# An antibody Fv against a PemK/MazF family toxin

A phenylalanine on a target helix, surrounded by side chains from both antibody chains, marks this site on a type II toxin-antitoxin system PemK/MazF family toxin from Faecalibacillus. All structures and outcomes here are computed predictions, and no binding has been measured.

Target sequence: MYSICGSVANKYHYCDVFWVDLNNKCTGYYQHKQSGLRPCIIVSNDFNNSFCDLVTIIPVTTKKDNLPQHRSIMLRGRKNYILPEQITTIPKKWLKEKMCHLNDANIQEVKMSMKIQYNL

Starting Fv: VH: EVQLVQSGAEVKKPGSSVKVSCKASGGNFNDGFISWVRQAPGQGLEWMGGIFPGPGTTNYAQKFQGRVTITADESTSTAYMELSSLRSEDTAVYYCARYEMIDGDSRDGGASWGQGTLVTVSS VL: NFMLTQPHSVSESPGKTVTISCTRSSGNIGSGYVYWYQQRPGSAPTTVIYRGDKRPSGVPDRFSGSIDSSSNSASLTISGLKTEDEADYYCQSADLSRQSLVFGGGTKLTVL

Predicted complex (target, then binder):
Amino acid sequence: MYSICGSVANKYHYCDVFWVDLNNKCTGYYQHKQSGLRPCIIVSNDFNNSFCDLVTIIPVTTKKDNLPQHRSIMLRGRKNYILPEQITTIPKKWLKEKMCHLNDANIQEVKMSMKIQYNL
Amino acid sequence: EVQLVQSGAEVKKPGSSVKVSCKASGGNFNDGFISWVRQAPGQGLEWMGGIFPGPGTTNYAQKFQGRVTITADESTSTAYMELSSLRSEDTAVYYCARYEMIDGDSRDGGASWGQGTLVTVSS
Amino acid sequence: NFMLTQPHSVSESPGKTVTISCTRSSGNIGSGYVYWYQQRPGSAPTTVIYRGDKRPSGVPDRFSGSIDSSSNSASLTISGLKTEDEADYYCQSADLSRQSLVFGGGTKLTVL
Repeated sequence: MYSICGSVANKYHYCDVFWVDLNNKCTGYYQHKQSGLRPCIIVSNDFNNSFCDLVTIIPVTTKKDNLPQHRSIMLRGRKNYILPEQITTIPKKWLKEKMCHLNDANIQEVKMSMKIQYNL
Repeated sequence: EVQLVQSGAEVKKPGSSVKVSCKASGGNFNDGFISWVRQAPGQGLEWMGGIFPGPGTTNYAQKFQGRVTITADESTSTAYMELSSLRSEDTAVYYCARYEMIDGDSRDGGASWGQGTLVTVSS
Repeated sequence: NFMLTQPHSVSESPGKTVTISCTRSSGNIGSGYVYWYQQRPGSAPTTVIYRGDKRPSGVPDRFSGSIDSSSNSASLTISGLKTEDEADYYCQSADLSRQSLVFGGGTKLTVL
């Protein structure tokens, strides 16, 4: 069973954090999981975010591991770990509620996470 | 409705510079992309570059890299385009256009255009 | 940058329908938003279509935009042509790899 994934009226800036349903409820090929939304960081630049329907995101998790590329940031008082290897491009309409825009310190952690993961 | 009002026509000598202003009213100045487009007499529209006033990032067409500088002043809601080392071929009407970055069902998301600024380069 | 190719001119009678094409030379037309602008002589351009198929407030619904992936093109369709539709029409898209905007060469529409 499909549902139409819609967007709300929003700006989509580099290093905004949004709730995203990465289970893709719109496909309907497998049983839906009601596991909820994941926080994801927009890592596409403002020009891309302004002039096409796609954004590139990196999810975060509260589950700690010891990988050096899983740099930590604080979101709403909880430590989250950046998962740069799970980078993906999605339609803007999959972006749900905006959580926040990252501060400068957290942006540097996102950059370092990507630098480590992709040998930049 | 966002409205864009540009500075008046200018006559310039070759080798000099021109700075055209584009004052926005209505909407949130920092929520858009302000683009600069020129049109030589009898010719089509040619993109020069633009600026995101919020983060201050600029994008320039390769043809104008090194000759064009685009800036924005949030306090006056005004964008500026400066073109240096003017030649007679730079004679054109220069337009600013503002693209709405907010995405959504009830947004009027078309580009708004300024009235144009004629720059004439002659000796 | 890729090129956007439009016919130099099109003409059609009042009341009829015209379609103006905008073909992208490389990459996919659907990868970036397409805008359409109308420019009457001596006037600034105005937007008639944004983001492929959307109309700004005040633009009549006889103006429509579409994207065709198979021909790698965008189209502006004007039905019920009126003499005031006589103008130059430009398509514009984004080159995401160069973070730049690209304009088509323009089409002069004559309403006979």

Binder residues carry H: (heavy chain) or L: (light chain), target residues have no prefix, and numbering is sequential along each chain. Initially, CDR-H1, H2, H3, L1 and L3 gather around that phenylalanine, F51, and its helical neighbor F47. CDR-H3 also reaches the target loop spanning A9 to H13.

## Trial 1

Problem: How does H:F33Y + L:L96I affect the starting design?

Solution: The modelled interface improves, and both mutations are carried forward. In CDR-H1, tyrosine keeps phenylalanine's contacts with F47 and F51. In CDR-L3, isoleucine retains F47, N48 and C52 and adds F51, while H:N59 newly meets F47. Isoleucine's branching may fit this hydrophobic patch better, but neither mutation is tested alone.

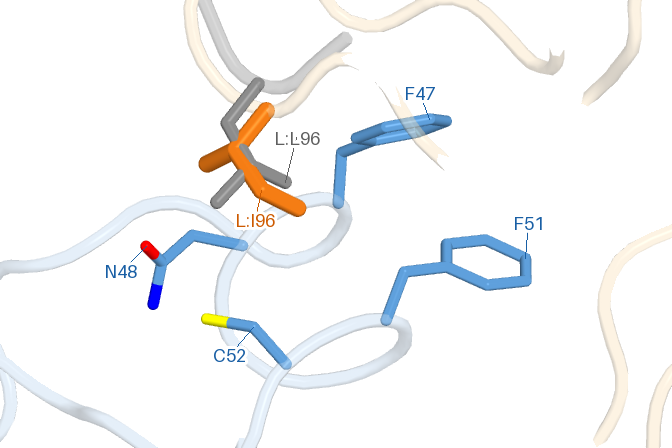
L:L96I, with the old side chain gray, the new one orange, and target residues F47, N48, F51 and C52 blue. Here and below, any dashes link polar atoms that lie close in one sampled model; some don't hold up in repeat predictions, and the text doesn't count them.

## Trial 2

Problem: What follows from L:A94S + L:I96F, both in CDR-L3?

Solution: This variant is predicted to bind worse than the best design so far. Serine keeps alanine's contact with F47 but loses F51, while phenylalanine reaches the same residues as isoleucine. H:N59 also leaves F47, and H:I102 leaves K11. A hydroxyl may suit the aromatic patch poorly, or the new ring may crowd it.

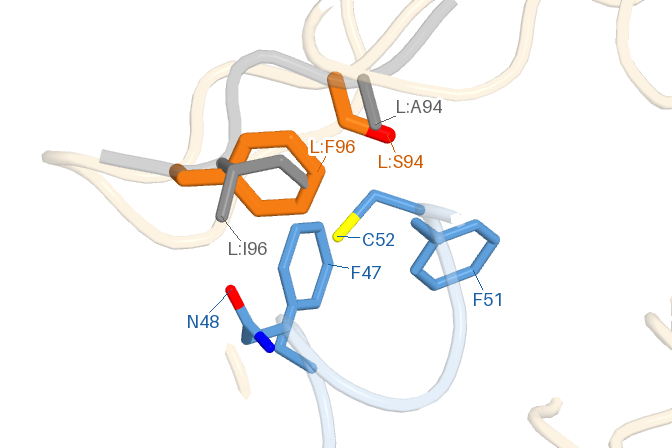
L:A94S + L:I96F beside F47, N48, F51 and C52.

## Trial 3

Problem: How does L:S31F + L:I96M fare?

Solution: The calculation disfavors it. In CDR-L1, serine grazes F51 and C52, and phenylalanine only brushes C52. Methionine keeps isoleucine's partners, so the contacts do not clearly explain the decline.

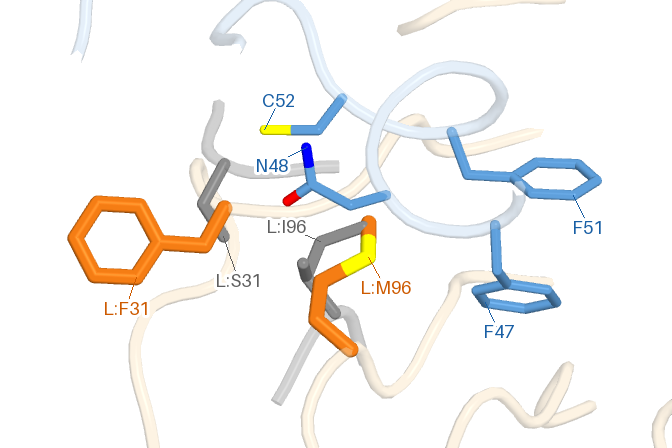
L:S31F + L:I96M with F47, N48, F51 and C52.

## Trial 4

Problem: What does H:I102T + H:D105E do in CDR-H3?

Solution: Predicted binding is about unchanged, and the pair is not kept. Threonine holds A9 and K11 but loses N10, and glutamate gives up aspartate's hydrogen bonds to S7. Those lost contacts seem to contribute little.

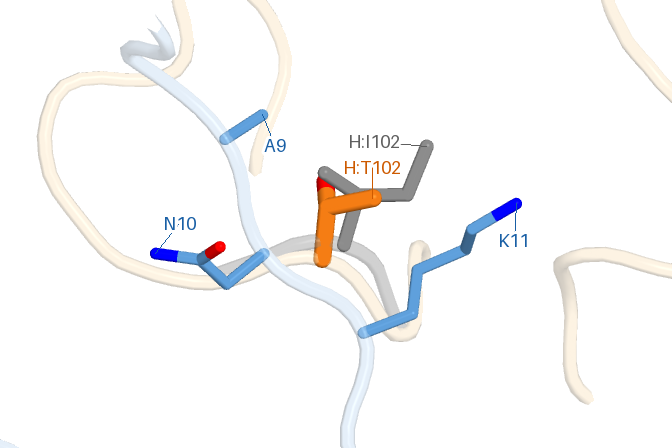
H:I102T next to A9, N10 and K11.

## Trial 5

Problem: What is the effect of L:Y33I + L:D95A?

Solution: The modelled interaction gets much weaker. In CDR-L1, tyrosine lies against S50 through D53 and hydrogen-bonds to D53, K92 and the C52 backbone. Isoleucine preserves a backbone bond with F51 but loses those other bonds and the S50 contact. Position L:95 in CDR-L3 only skims F47 either way, making the missing tyrosine the likelier cause.

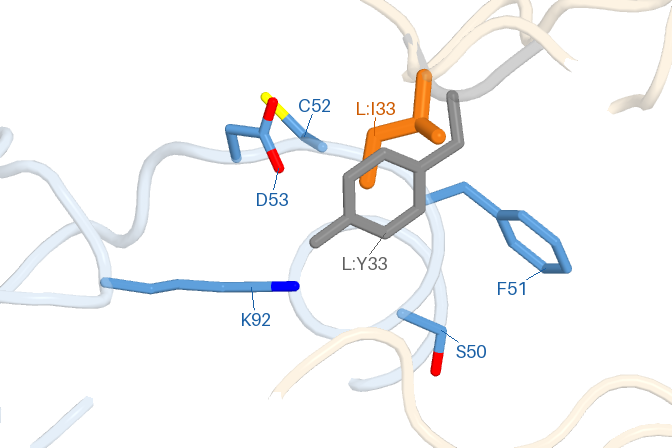
L:Y33I among S50, F51, C52, D53 and K92.

## Trial 6

Problem: How does the design respond to H:F52Y + L:G32D?

Solution: The modelled interface deteriorates sharply. In CDR-H2, tyrosine gains hydrogen bonds to S50 and the D46 and F47 backbones, but no longer rests against S50. The CDR-L1 aspartate, like glycine, hardly reaches F51 and C52. Nearby, however, L:Y33 loses its C52 bond, L:A94 loses F47 and L:I96 loses C52. Disturbed light-chain packing may outweigh the new bonds.

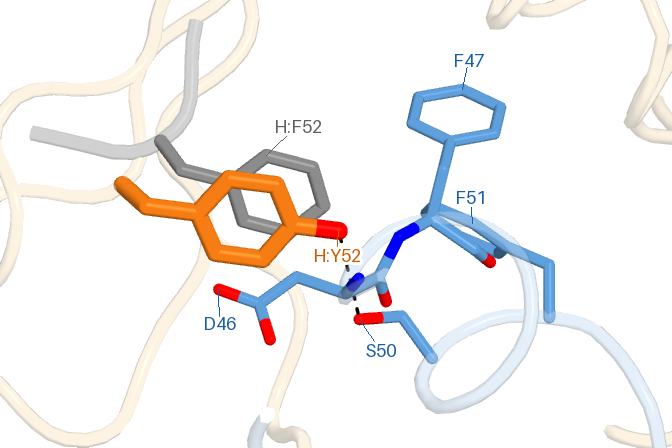
H:F52Y with D46, F47, S50 and F51.

## Trial 7

Problem: What happens with H:D103R + L:Q99F?

Solution: Binding is predicted to get worse. In CDR-H3, arginine keeps the N10 backbone bond and adds a hydrogen bond to Y12, but aspartate's salt bridge with K92 disappears. In CDR-L3, phenylalanine retains F47 and adds N45. Elsewhere, H:I102 leaves K11 and L:Y33 loses its C52 bond. Reversing the charge near a lysine is one plausible cost.

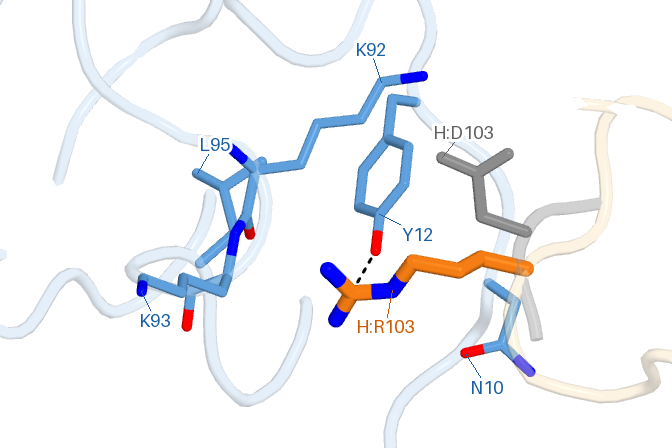
H:D103R with N10, Y12, K92, K93 and L95 of the target.

## Trial 8

Problem: How does L:A94L + L:I96F compare with the best design so far?

Solution: It is strongly disfavored by the calculation. Leucine touches F51 but loses F47, while phenylalanine keeps isoleucine's partners. The binder shifts, gaining heavy-chain contacts with H13 and D46 but breaking the backbone bond between H:D103 and N10. Trial 2 shares L:I96F, so the steeper decline points to leucine, probably too bulky for alanine's space.

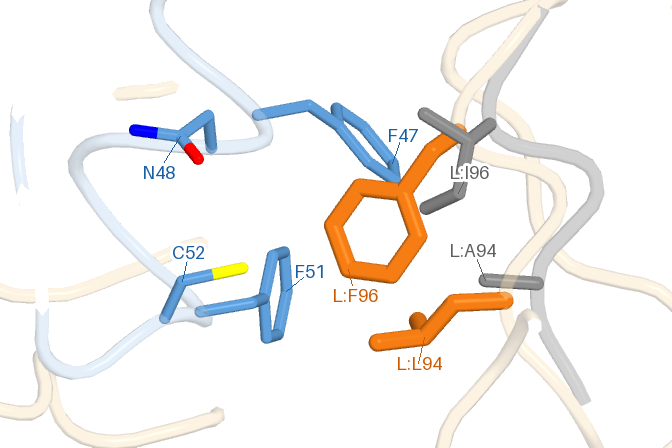
L:A94L + L:I96F near F47, N48, F51 and C52, with the old binder laid onto the new pose.

## Trial 9

Problem: What comes of L:G32N + L:I96L?

Solution: The modelled interaction weakens. Asparagine stays at the fringe of F51 and C52, as glycine does, and restoring leucine removes the F51 contact gained in trial 1. This fits a preference for isoleucine, although replacing the flexible glycine could also matter.

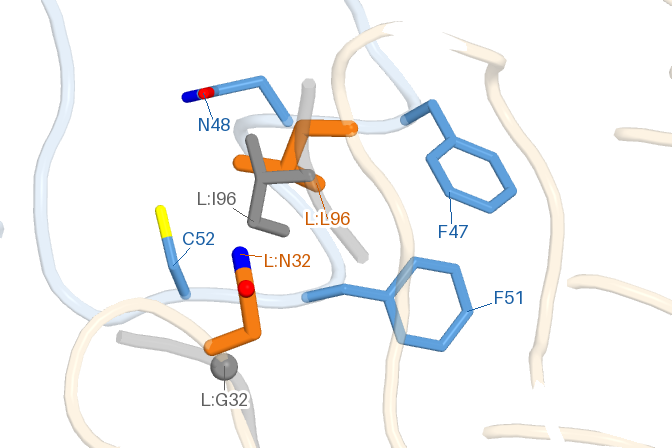
L:G32N + L:I96L alongside F47, N48, F51 and C52.

## Trial 10

Problem: Where does H:I102L + L:I96E lead?

Solution: The design is predicted to bind far worse. Glutamate keeps only C52, abandoning F47, N48 and F51, and the CDR-H3 leucine keeps only K11. The binder moves, and L:Y33 loses its hydrogen bonds to C52 and D53. A carboxylate is probably costly to bury against aromatic rings.

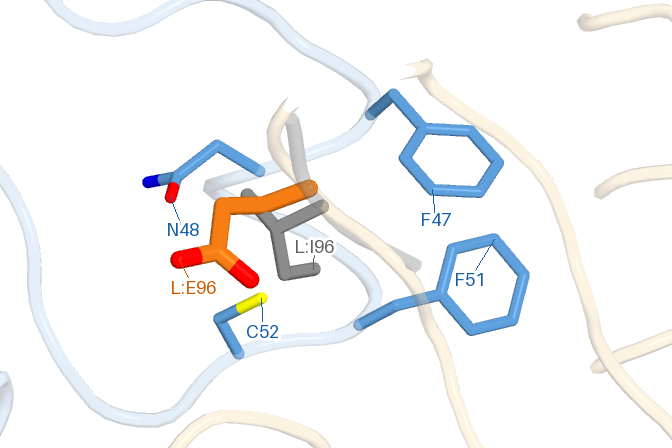
L:I96E with F47, N48, F51 and C52.

## Trial 11

Problem: What is predicted for H:G104W + L:Y33H?

Solution: A much weaker modelled interaction results. In CDR-H3, glycine skirts S7 through A9, whereas tryptophan leans on K92 and K93. Histidine keeps the F51 and D53 hydrogen bonds but loses those to C52 and K92, along with the S50 contact. Its shorter ring may lack tyrosine's reach, though tryptophan could share the blame.

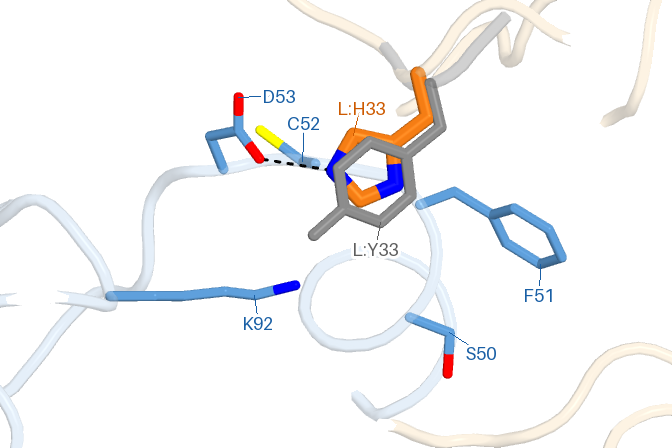
L:Y33H beside S50, F51, C52, D53 and K92.

## Trial 12

Problem: How does H:Y33D + L:I96G turn out?

Solution: The modelled interface deteriorates greatly. The CDR-H1 aspartate keeps F51 but loses F47, and glycine makes no lasting target contact. H:N59 also leaves F47. New hydrogen bonds from H:D31 to H13 and L:Q99 to N45 apparently cannot replace the lost hydrophobic cover.

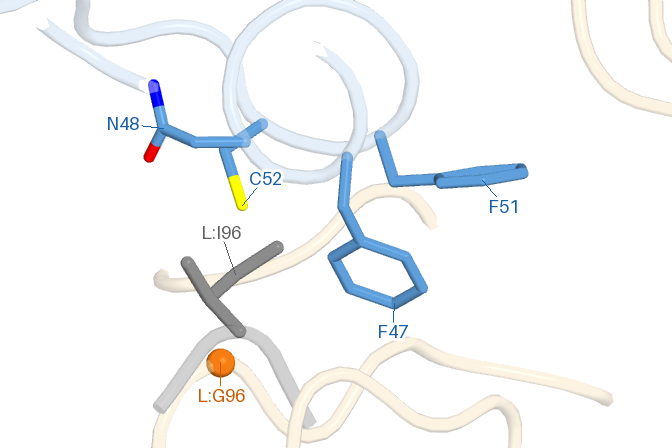
L:I96G near F47, N48, F51 and C52.

## Trial 13

Problem: What does H:I102G + H:D103S do in CDR-H3?

Solution: The modelled interaction gets stronger, and this becomes the best design so far. Glycine trades isoleucine's contacts with A9 through K11 for backbone hydrogen bonds to Y12 and S50. Serine gives up N10, Y12 and the K92 salt bridge, bonding to K92 through its backbone instead. H:E100 gains a salt bridge with K11 and H:D31 a hydrogen bond to H13, although H:N59 leaves F47. Together, the smaller residues seem to let the loop settle differently.

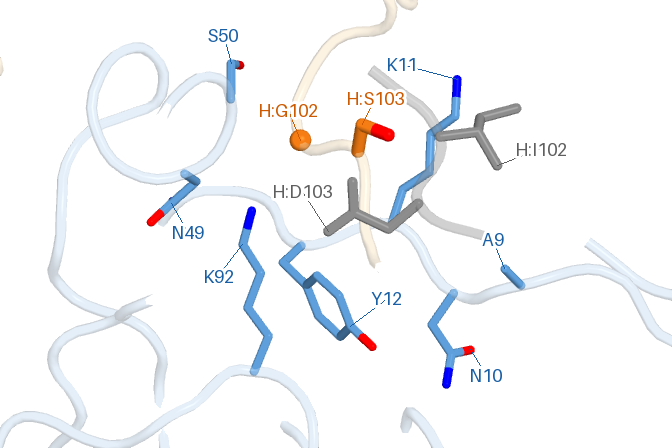
H:I102G + H:D103S with A9, N10, K11, Y12, N49, S50 and K92.

## Trial 14

Problem: On this new background, how does L:Y33M + L:A94I fare?

Solution: The calculation strongly disfavors it. Methionine touches only C52, with none of tyrosine's hydrogen bonds. Isoleucine keeps alanine's partners, F47 and F51, but the binder repositions and H:Y33 loses F51. Both missing bonds and crowding may contribute.

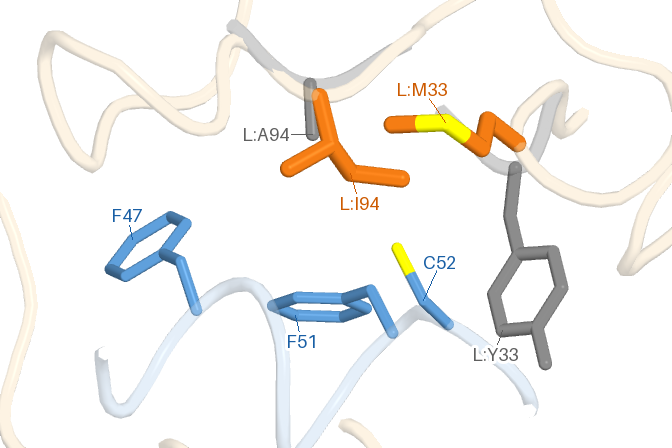
L:Y33M + L:A94I near F47, F51 and C52, with the old binder laid onto the new pose.

## Trial 15

Problem: What follows from H:M101Y + H:G102I in CDR-H3?

Solution: Predicted binding is much worse. Tyrosine keeps methionine's H13 contact and exchanges D46 for K11. Isoleucine loses glycine's backbone bonds and merely grazes N10. The H:E100 salt bridge and the H:D31 bond to H13 vanish too, suggesting that added bulk undoes the loop's new arrangement.

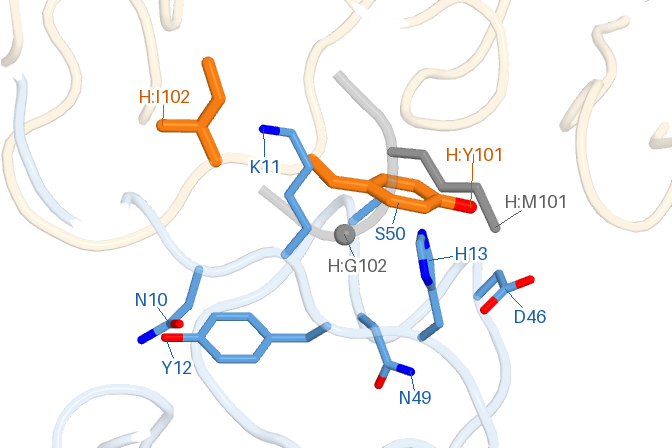
H:M101Y + H:G102I with N10, K11, Y12, H13, D46, N49 and S50.

## Trial 16

Problem: What is the effect of H:G102A + L:Y33M?

Solution: The modelled interface deteriorates severely. Alanine touches A9 but loses the bonds to Y12 and S50, while H:E100 no longer rests against K11. Methionine keeps the F51 backbone bond and contacts F51 through D53, but lacks tyrosine's other hydrogen bonds. Even a methyl group may disturb CDR-H3, though the two effects cannot be separated.

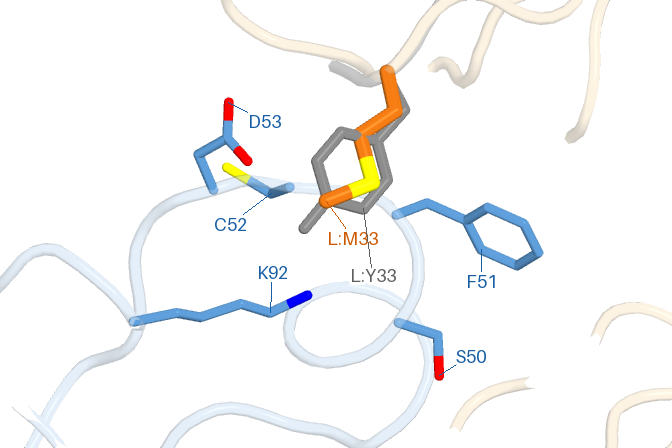
L:Y33M among S50, F51, C52, D53 and K92.

## The final design

The overall best comes from trial 13. It carries H:F33Y + H:I102G + H:D103S + L:L96I and is predicted to bind far better than the start, with a confidently modelled interface.

Final Fv: VH: EVQLVQSGAEVKKPGSSVKVSCKASGGNFNDGYISWVRQAPGQGLEWMGGIFPGPGTTNYAQKFQGRVTITADESTSTAYMELSSLRSEDTAVYYCARYEMGSGDSRDGGASWGQGTLVTVSS VL: NFMLTQPHSVSESPGKTVTISCTRSSGNIGSGYVYWYQQRPGSAPTTVIYRGDKRPSGVPDRFSGSIDSSSNSASLTISGLKTEDEADYYCQSADISRQSLVFGGGTKLTVL

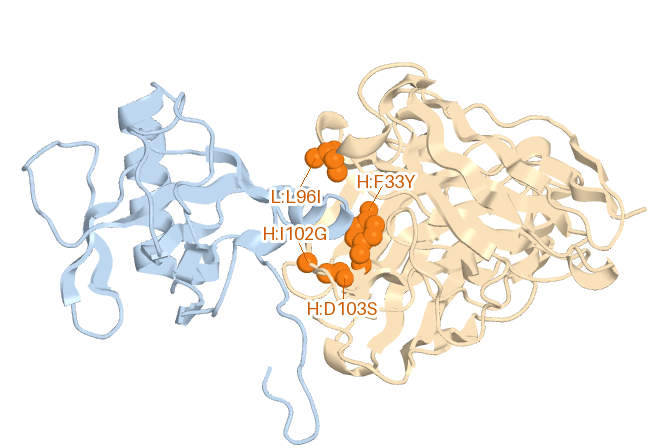
The whole final complex, with the target pale blue, the binder pale orange and side chains that differ from the start as orange spheres.

## What this target wants

Because mutations come in pairs, preferences at single positions are inferences. The predictions favor a largely hydrophobic enclosure around F47 and F51: aromatic rings at H:33, H:52 and H:99, a small alanine at L:94, isoleucine at L:96 and the unvaried leucine at L:101. Beside it, they favor tyrosine at L:33, whose ring and hydrogen bonds engage S50 through D53 and K92. Every variant replacing it is predicted to bind far worse.

In CDR-H3, the predictions favor glycine at H:102 together with serine at H:103, bonding through the backbone to Y12, S50 and K92, while the acidic H:D31 and H:E100 pair with K11. They disfavor designs that enlarge L:A94, replace L:G32, put a negative charge or glycine at L:96, or restore a side chain at H:102 in the rearranged loop.